# Substitutions in a nanobody directed at the Tn5252 relaxase

The target was the relaxase of Tn5252 from Streptococcus, represented by a sequence that may cover only one domain. The site lay across two helical segments, where acidic side chains bordered a hydrophobic patch.

Target sequence: MIELSNTNKQYQEIKDELVLEIAEIDMKLEETQEKIATLNKMAEVLINLKSEDEIGRKLARYDFSKLNLTESTSLENVNEEIRVLQENLDYYLYEFEKRAIRLEIFVSTLNMEKMFS

Starting nanobody (VHH) sequence: QVQLQESGGGLVQAGGSLRLSCTTSGFFVERFVISWFRQAPGEEREFVGRIRVASGTIRYADSVKGRFTISRDNAKNTFYLQMNSLKTEDTAVYYCAAERRLDGETYWGQGTQVTVSS

Modelled complex:
């Protein structure tokens, strides 16, 4: 009978689509996290350029020069960009968790049905 | 209960190869990042590499890039660290860890010793 075979294929297709969606969101999470990490490093360097500690200022000037940061970069603009990216990150974490929980429940339900069929 | 257990450690000559396994249970790995760390005596834990399970994205520390490979058993809850071209400085206890994506909570295995002799 073809109906059971078609039902199994439908379940597998739904699972595969959910896995793909989760993978795409996970990649956006990583991209956003890497951008935020880079900006946090830039913010740290910009703060330390104004440090009262001369050794700290020298290290910050090295980091600034070594990273080839643009001279127009301001701490205020960096912090604003971090804020916007953090909002994006929070959105992607929510979308990821929602789907990951659905996938976990879906897989658990299928395993229980197999045990009792 | 989140559980991770490493295996496959041992003694190997420099230039040799070794494959470590991390067997996971009690959690849905797709919600986690699985990482390998190592710690030599008297030193801090050092990142070795990680796999973001949901996307399959893998990253390595510069010190091991090109020599170590992370992989996953396609059916399963087991992750591998293939270590090639081993050096004496790779001698350490190797740990696998699971970091939950949502909040960063991290669970650790007990570790497996890798000793590379010259």
């Amino acid at each position: 009978m073809i109906e059971l075979s078609n039902t199994n294929k439908q379940y597998q297709e739904i699972k595969d689509e959910l896995v793909l969606e989760i993978a795409e969101i996970d990649m956006k999470l990583e991209e956003t996290q890497e951008k935020i990490a880079t900006l946090n490093k830039m913010a740290e360097v910009l703060i330390n350029l104004k440090s009262e500690d001369e050794i700290g200022r020298k290290l910050a000037r090295y980091d600034f020069s070594k990273l080839n940061l643009t001279e127009s970069t301001s701490l205020e603009n960096v912090n604003e960009e971090i804020r916007v990216l953090q909002e994006n990150l929070d959105y992607y974490l929510y979308e990821f968790e929602k789907r990951a929980i659905r996938l976990e429940i879906f897989v658990s339900t299928l395993n229980m049905e197999k045990m009792f069929s | 209960q989140v559980q991770l257990q490493e295996s496959g450690g041992g003694l190997v000559q420099a230039g040799g190869s070794l494959r470590l396994s991390c067997t996971t249970s009690g959690f849905f790995v797709e919600r986690f990042v699985i990482s390998w760390f190592r710690q030599a005596p008297g030193e801090e834990r050092e990142f070795v590499g990680r796999i973001r399970v949901a996307s399959g994205t893998i990253r390595y520390a510069d010190s091991v890039k090109g020599r170590f490979t992370i992989s996953r058993d396609n059916a399963k809850n087991t992750f591998y660290l293939q270590m090639n071209s081993l050096k004496t400085e790779d001698t350490a206890v190797y740990y696998c860890a699971a970091e939950r994506r949502l909040d960063g909570e991290t669970y650790w295995g007990q570790g497996t010793q890798v000793t590379v002799s010259s």

All structures and binding effects described here were computed, and none was measured. Residues are numbered sequentially along each chain, without an antibody numbering scheme. Each step made substitutions in the best nanobody so far, the incumbent, and was judged against it.

## 1. Arg52→Gln and Thr57→Ser

In CDR2, Arg52 formed a salt bridge with target Glu30 and a hydrogen bond with target Gln33, while Thr57 rested against the same glutamate. With glutamine and serine in their places, the nanobody was expected to be a much weaker binder. It could not be placed reliably on the target. Loss of the arginine was a plausible cause, although the substitutions were not separated.

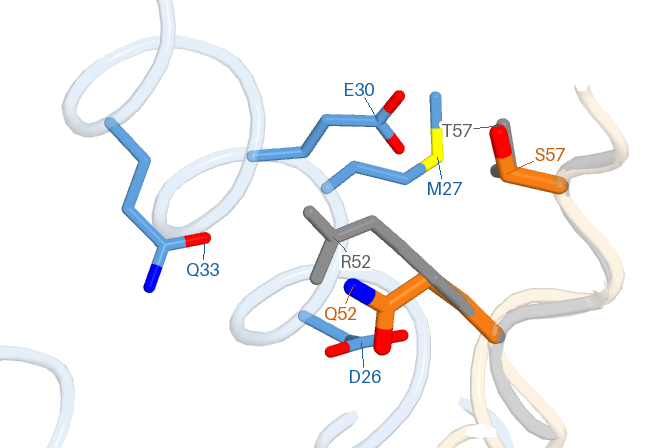
Arg52→Gln and Thr57→Ser are overlaid on the earlier pose, with old side chains gray, new ones orange, and target Asp26, Glu30 and Gln33 blue. Only one of the repeated predictions is pictured each time, with dashes for its possible hydrogen bonds; a bond that most other predictions lack is treated as absent in the text.

## 2. Phe28→Pro

Proline replaced Phe28, a CDR1 residue that lay against target Leu103 and Glu104. The substitution was predicted to be strongly deleterious, and no dependable pose emerged. Proline probably could not cover the same surface as the ring, and may also have distorted the loop.

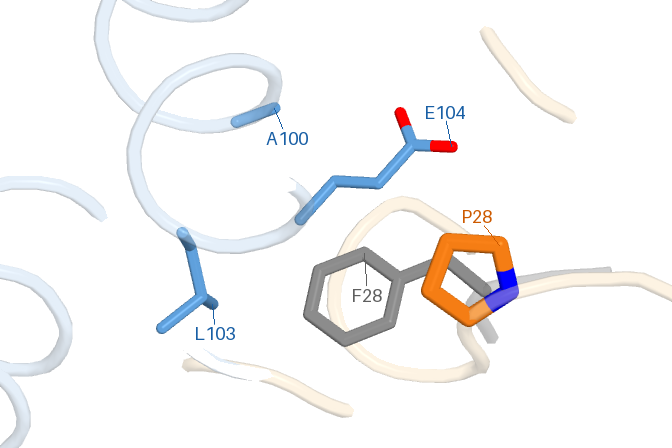
Phe28→Pro is shown beside target Ala100, Leu103 and Glu104.

## 3. Glu30→Arg and Arg101→Gly

The nanobody's own Glu30, in CDR1, only grazed target Phe96, whereas its Arg101, in CDR3, paired with target Asp26 and contacted target Leu29 and Phe96. Under the two substitutions the modelled interface deteriorated sharply, leaving the pose uncertain. Either a bulky cation beside the hydrophobic patch or a more flexible CDR3 with less packing could have been responsible.

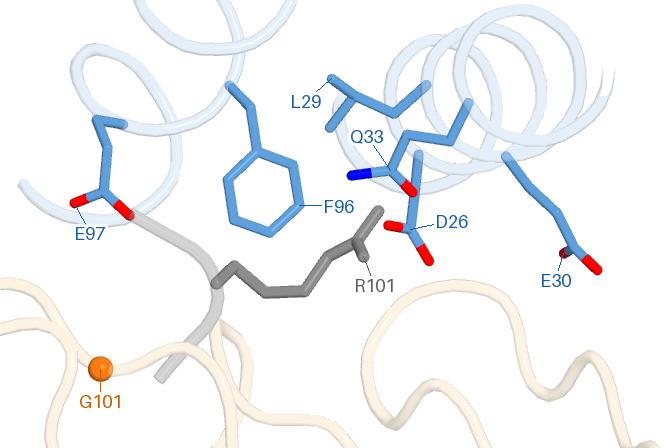
Arg101→Gly is overlaid on the earlier pose near target Asp26, Leu29 and Phe96.

## 4. Phe28→Arg and Leu102→Pro

This step altered Phe28, which covered target Leu103 and Glu104, and CDR3 residue Leu102, which leaned on target Glu97. A much weaker binder was predicted. Without a trustworthy pose, loss of the aromatic ring could not be distinguished from backbone strain imposed by proline.

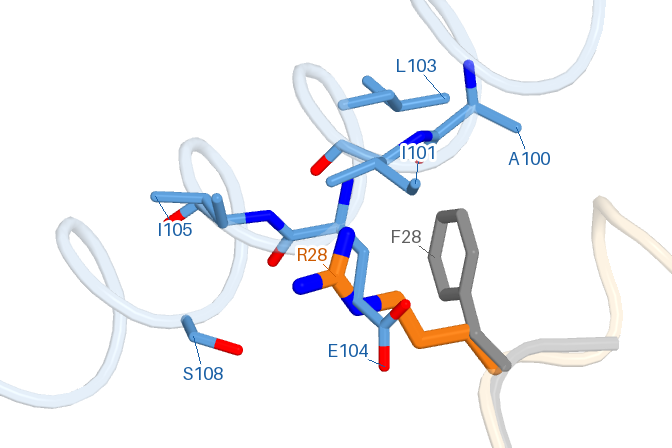
Phe28→Arg is superimposed on the earlier pose beside target Ala100, Leu103 and Glu104.

## 5. Arg52→Thr and Ser55→Tyr

Threonine replaced Arg52, the partner of target Glu30 and Gln33. Tyrosine replaced CDR2 residue Ser55, which sat against target Ala23 and made backbone and side-chain hydrogen bonds with target Asp26. The pair was predicted to be deleterious, and the new contacts could not be assigned. Threonine lacks arginine's charge and reach, and tyrosine may have crowded a close approach to the helix.

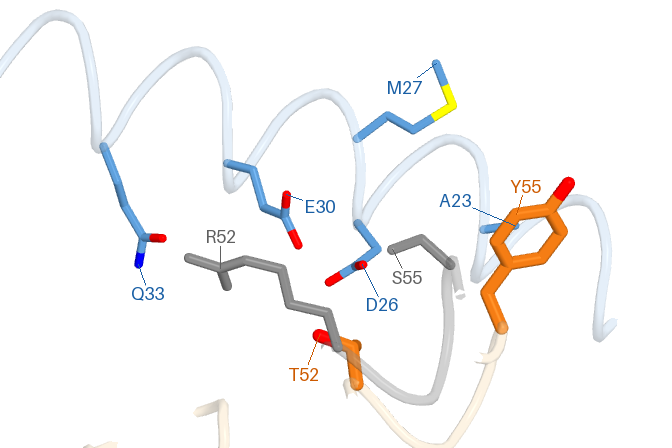
Arg52→Thr and Ser55→Tyr appear with target Ala23, Asp26, Glu30 and Gln33.

## 6. Arg31→Leu

Arg31 in CDR1 formed salt bridges with target Glu97 and Glu104 and lay across target Ala100. The leucine variant was expected to be a weaker binder. Its pose was unresolved, but a purely hydrocarbon side chain presumably left both glutamates without a polar partner.

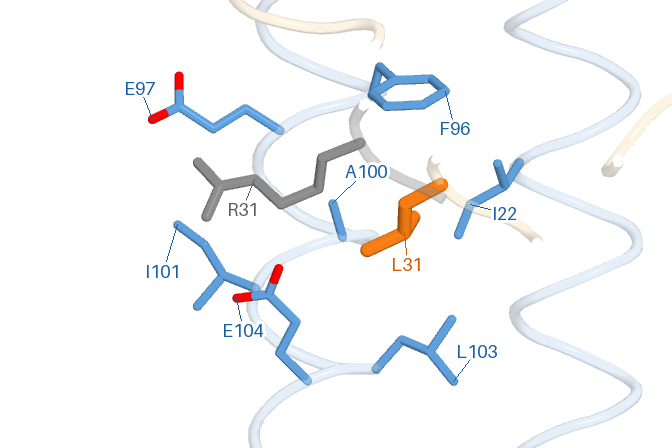
Arg31→Leu is shown among target Glu97, Ala100 and Glu104.

## 7. Glu30→Ile

Isoleucine replaced the nanobody's Glu30, which made only marginal contact with target Phe96. The modelled interface improved greatly, and the variant displaced the starting design as the incumbent.

Ile30 lightly touched target Ile22, Phe96 and Leu103. Elsewhere in the nanobody, Arg50 gained a salt bridge with target Glu30, Arg52 moved its salt bridge from that residue to target Asp26, and Arg101 lost contact with target Leu29. Because the isoleucine packed so lightly, the benefit may have come largely from removing a negative charge beside a hydrophobic patch on an acidic surface.

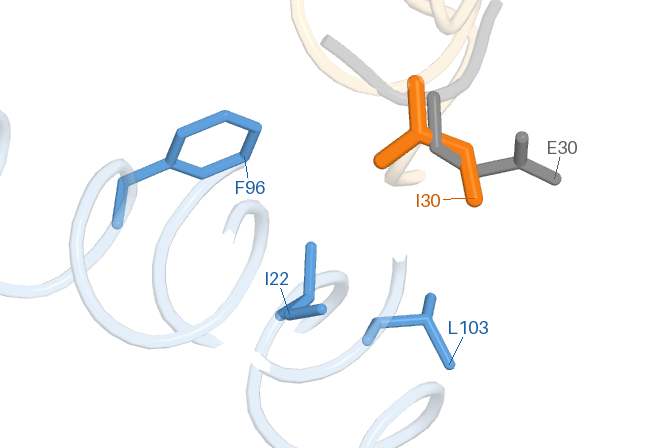
The nanobody substitution Glu30→Ile is shown with target Ile22, Phe96 and Leu103.

## 8. Leu102→Glu

Leu102, resting on target Glu97, was changed to glutamate. This was predicted to be deleterious. Glu102 kept the contact but brought like charges together, and their repulsion probably outweighed the closer packing of nanobody Ile30 against target Ile22.

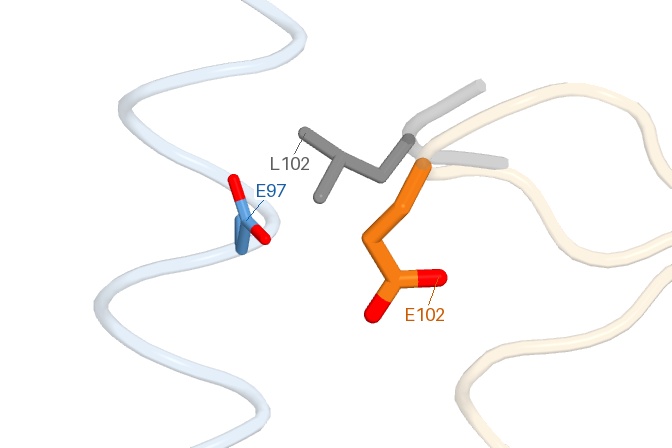
Leu102→Glu is shown next to target Glu97.

## 9. Arg52→Ser and Ala54→Asp

Arg52 now lay along target Asp26 and Glu30, pairing with the former and hydrogen bonding to target Gln33. Its CDR2 neighbour Ala54 fitted against target Asp26 and Phe96. With serine and aspartate at these positions, the modelled interface deteriorated severely, and no credible pose remained. Removing a cation while adding an anion probably made the loop a poor match for the acidic helix.

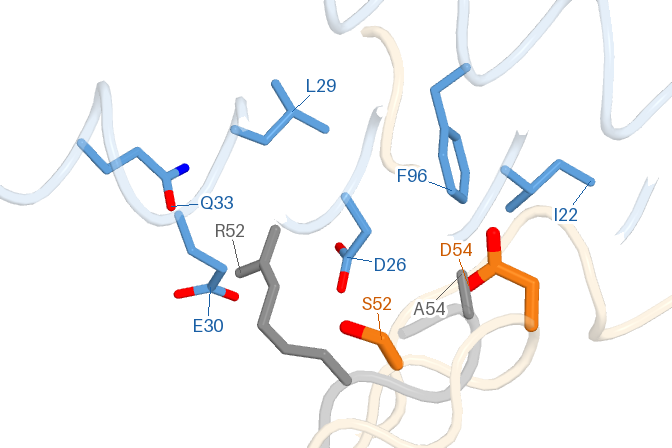
Arg52→Ser and Ala54→Asp appear beside target Asp26, Glu30, Gln33 and Phe96.

## 10. Ala54→Glu

Ala54, whose methyl group met target Asp26 and Phe96, was next changed on its own. The glutamate variant was expected to be a far weaker binder and had no well-defined pose. Both added bulk and repulsion from target Asp26 were plausible causes.

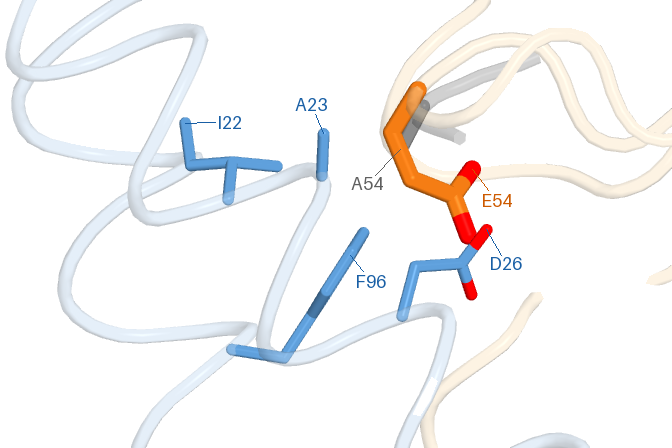
Ala54→Glu is overlaid on the earlier pose near target Ile22, Asp26 and Phe96.

## 11. Arg52→His and Ala54→Asn

Histidine replaced Arg52, which engaged target Asp26, Glu30 and Gln33, and asparagine replaced Ala54, which adjoined target Asp26 and Phe96. The combination was predicted to be strongly deleterious, with no reliable placement. No negative charge had been added, so the lost arginine, crowding at position 54, or both may have sufficed.

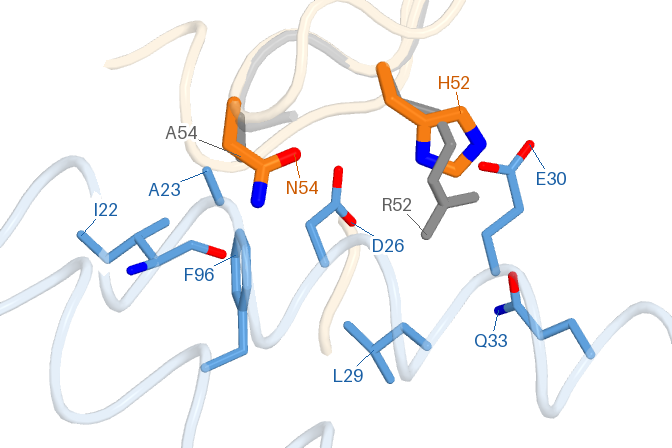
Arg52→His and Ala54→Asn are laid onto the earlier pose with target Asp26, Glu30, Gln33 and Phe96.

## 12. Arg52→Lys

Lysine was introduced where Arg52 formed a salt bridge with target Asp26, contacted target Glu30 and hydrogen bonded to target Gln33. The result was expected to be a much weaker binder. Lys52 retained the packing and the hydrogen bond, but its salt bridge went to target Glu30 instead. Positive charge alone thus appeared insufficient. Arginine's broad guanidinium group may serve these clustered partners better, although the contacts did not fully explain so large an effect.

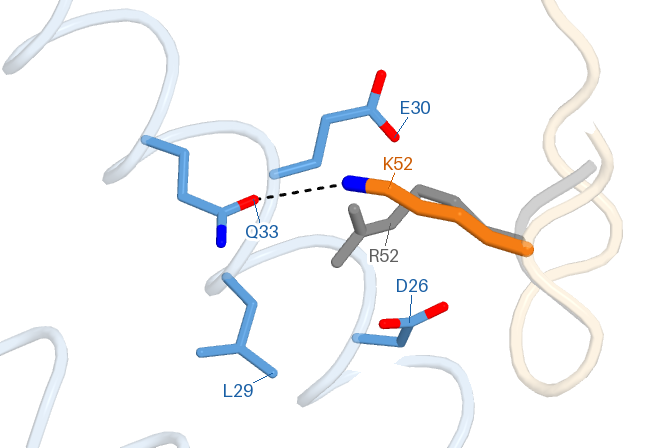
Arg52→Lys is shown with target Asp26, Leu29, Glu30 and Gln33.

## 13. Phe32→Tyr and Thr57→Ser

Phe32 in CDR1 had no persistent contact with the target, and Thr57 by now only brushed target Glu30. Their joint substitution was predicted to be beneficial, and both changes were carried forward. Ser57 formed a hydrogen bond with target Glu30, while Tyr32 still made no steady contact. The new bond offered the simplest explanation, but an indirect contribution from tyrosine could not be excluded.

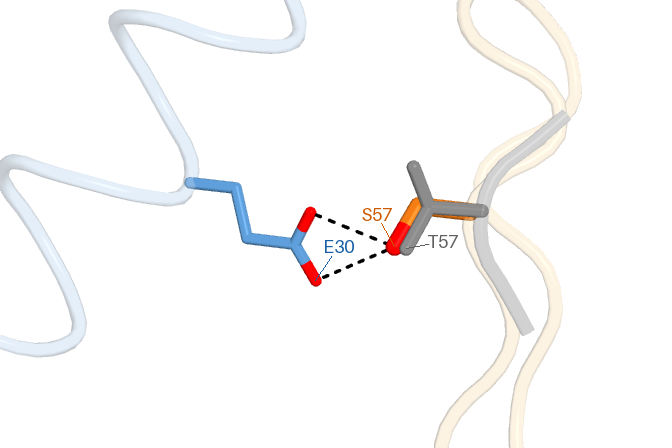
Thr57→Ser is shown beside target Glu30.

## 14. Arg101→Thr

Threonine replaced Arg101, which formed a salt bridge with target Asp26 and lay against target Phe96. The modelled interface improved, and this variant became the incumbent. Thr101 kept the contact with the ring and gave up the salt bridge. Since nanobody Arg52 already paired with that aspartate, a compact residue may have provided the useful packing without the cost of immobilising a long, charged side chain.

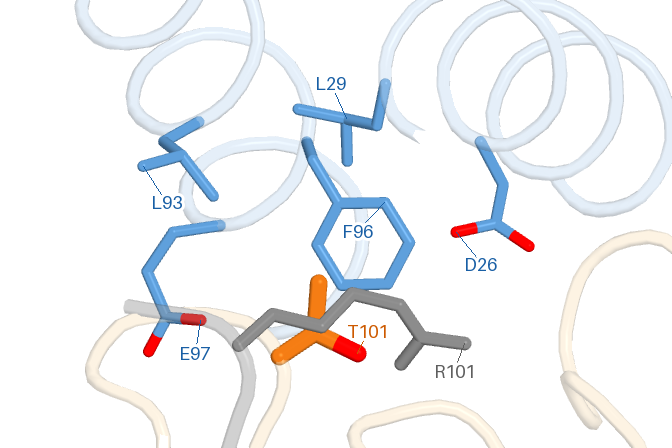
Arg101→Thr appears with target Asp26, Leu29 and Phe96.

## 15. Ser55→Thr and Arg59→Ala

Within CDR2, Ser55 touched target Ala23 and hydrogen bonded to target Asp26, and Arg59 formed salt bridges with target Glu30 and Glu34. Substituting both was predicted to be highly deleterious and left the pose undetermined. Alanine could not replace the ion pairs, and threonine's extra methyl group may have fitted poorly, but their shares of the loss were unknown.

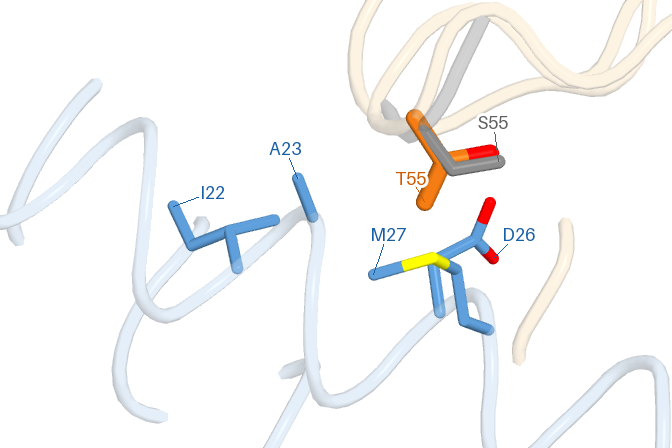
Ser55→Thr is overlaid on the earlier pose beside target Ala23, Asp26 and Met27.

## 16. Arg52→Gln and Leu102→Ile

Glutamine replaced Arg52 opposite target Asp26, Glu30 and Gln33, and isoleucine replaced Leu102 against target Glu97. The modelled interface deteriorated greatly, and no convincing pose was obtained. Step 12 made the loss of arginine the likelier cause, although isoleucine was not examined alone.

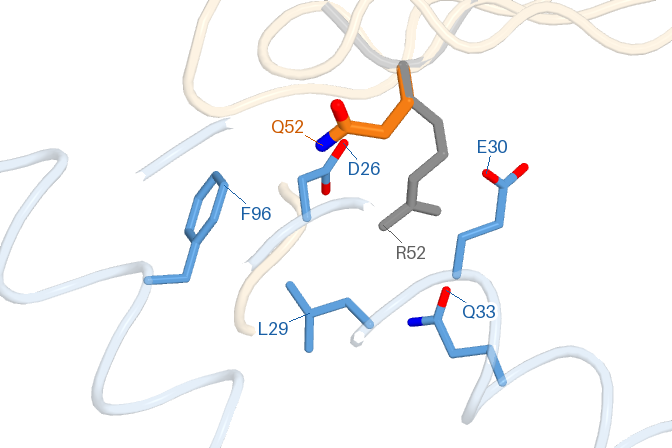
Arg52→Gln is superimposed on the earlier pose near target Asp26, Glu30 and Gln33.

## 17. Arg31→His

Arg31, which bridged target Glu97 and Glu104 over target Ala100, was changed to histidine. The substitution was predicted to be neutral, and the incumbent was retained. His31 hydrogen bonded to both glutamates and contacted target Ala100 and Ile101. Nanobody Phe28 also gained packing against target Val107, as did Ile30 against target Ile22 and Ala100. These interactions apparently compensated for the salt bridges, whereas the leucine side chain of step 6 could offer no hydrogen bonds.

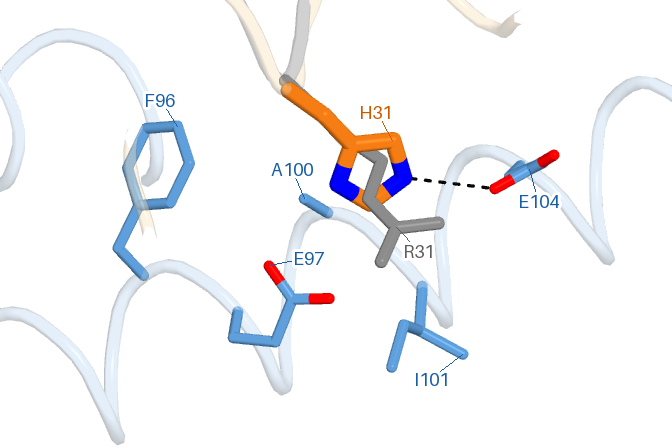
Arg31→His is shown among target Glu97, Ala100, Ile101 and Glu104.

## 18. Arg59→Tyr

Tyrosine took the place of Arg59, the ionic partner of target Glu30 and Glu34. The variant was expected to be a far weaker binder and could not be positioned with confidence. A neutral ring was probably unable to balance two neighbouring carboxylates.

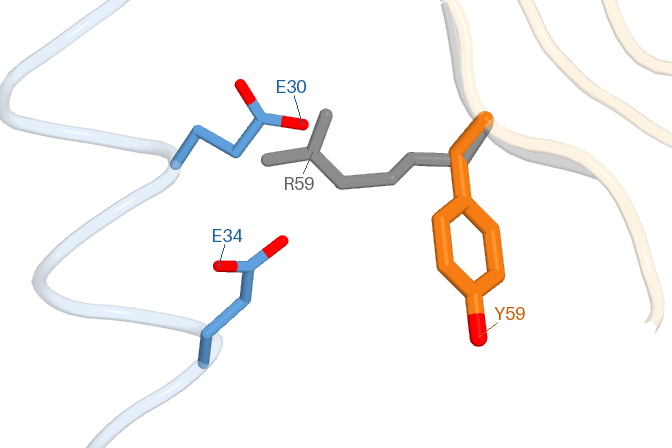
Arg59→Tyr is laid onto the earlier pose beside target Glu30 and Glu34.

## 19. Leu102→Lys

Leu102, in contact with target Glu97, was changed to lysine. The modelled interface was essentially unchanged, and the substitution was not adopted. Lys102 lay against the glutamate without forming a salt bridge. Together with step 8, this suggested that the position penalised negative charge without rewarding positive charge.

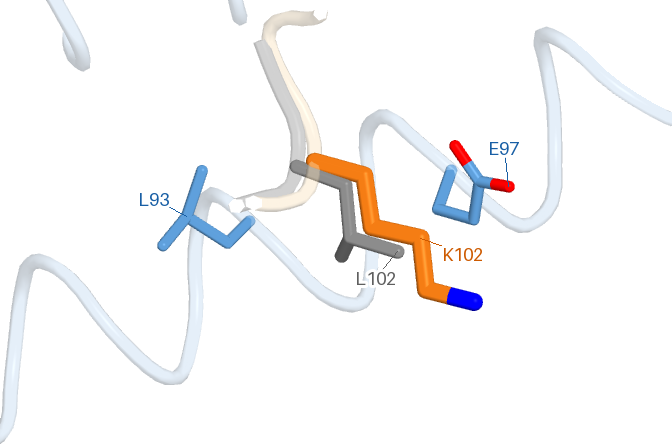
Leu102→Lys is shown with target Leu93 and Glu97.

## The resulting design and the preferences of the target

The best design was that of step 14, which carried Glu30→Ile, Phe32→Tyr, Thr57→Ser and Arg101→Thr. Its interface was modelled with confidence, and it was expected to be a much stronger binder than the starting nanobody.

Final sequence: QVQLQESGGGLVQAGGSLRLSCTTSGFFVIRYVISWFRQAPGEEREFVGRIRVASGSIRYADSVKGRFTISRDNAKNTFYLQMNSLKTEDTAVYYCAAERTLDGETYWGQGTQVTVSS

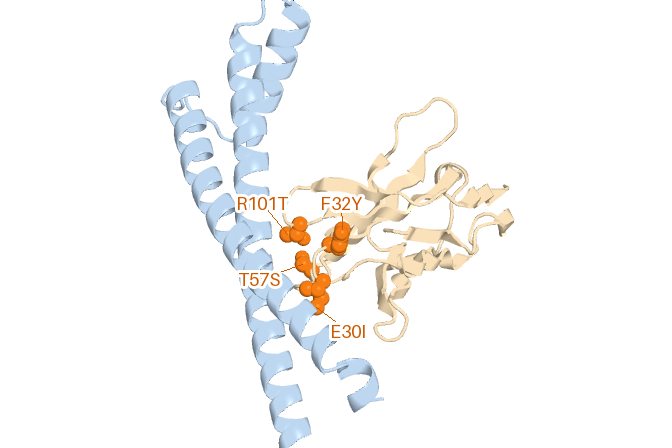
The whole final complex is shown with the target pale blue, the nanobody pale orange, and side chains that differ from the start as orange spheres.

The predictions favored a positively charged CDR2 facing target Asp26, Glu30, Gln33 and Glu34. Nanobody Arg52 and Arg59 carried this contact, joined by Arg50, which paired with both glutamates but was never varied. Every variant lacking Arg52 or Arg59 fared worse, even with lysine at position 52. Small residues accompanied these arginines: Ala54 for close packing, and Ser55 and Ser57 for hydrogen bonds, although positions 55 and 57 were changed only alongside others.

Towards the target's hydrophobic patch of Ile22, Phe96 and Leu103, the predictions favored uncharged nanobody residues, namely Phe28, Ile30 and a compact Thr101. Nanobody position 31 appeared to need a hydrogen-bond donor for target Glu97 and Glu104, with arginine and histidine serving about equally, while position 102 accepted leucine or lysine. The predictions argued against proline at nanobody position 28, leucine at 31, any loss of Arg52 or Arg59, and acidic side chains at positions 30, 54 and 102, which faced an already acidic target.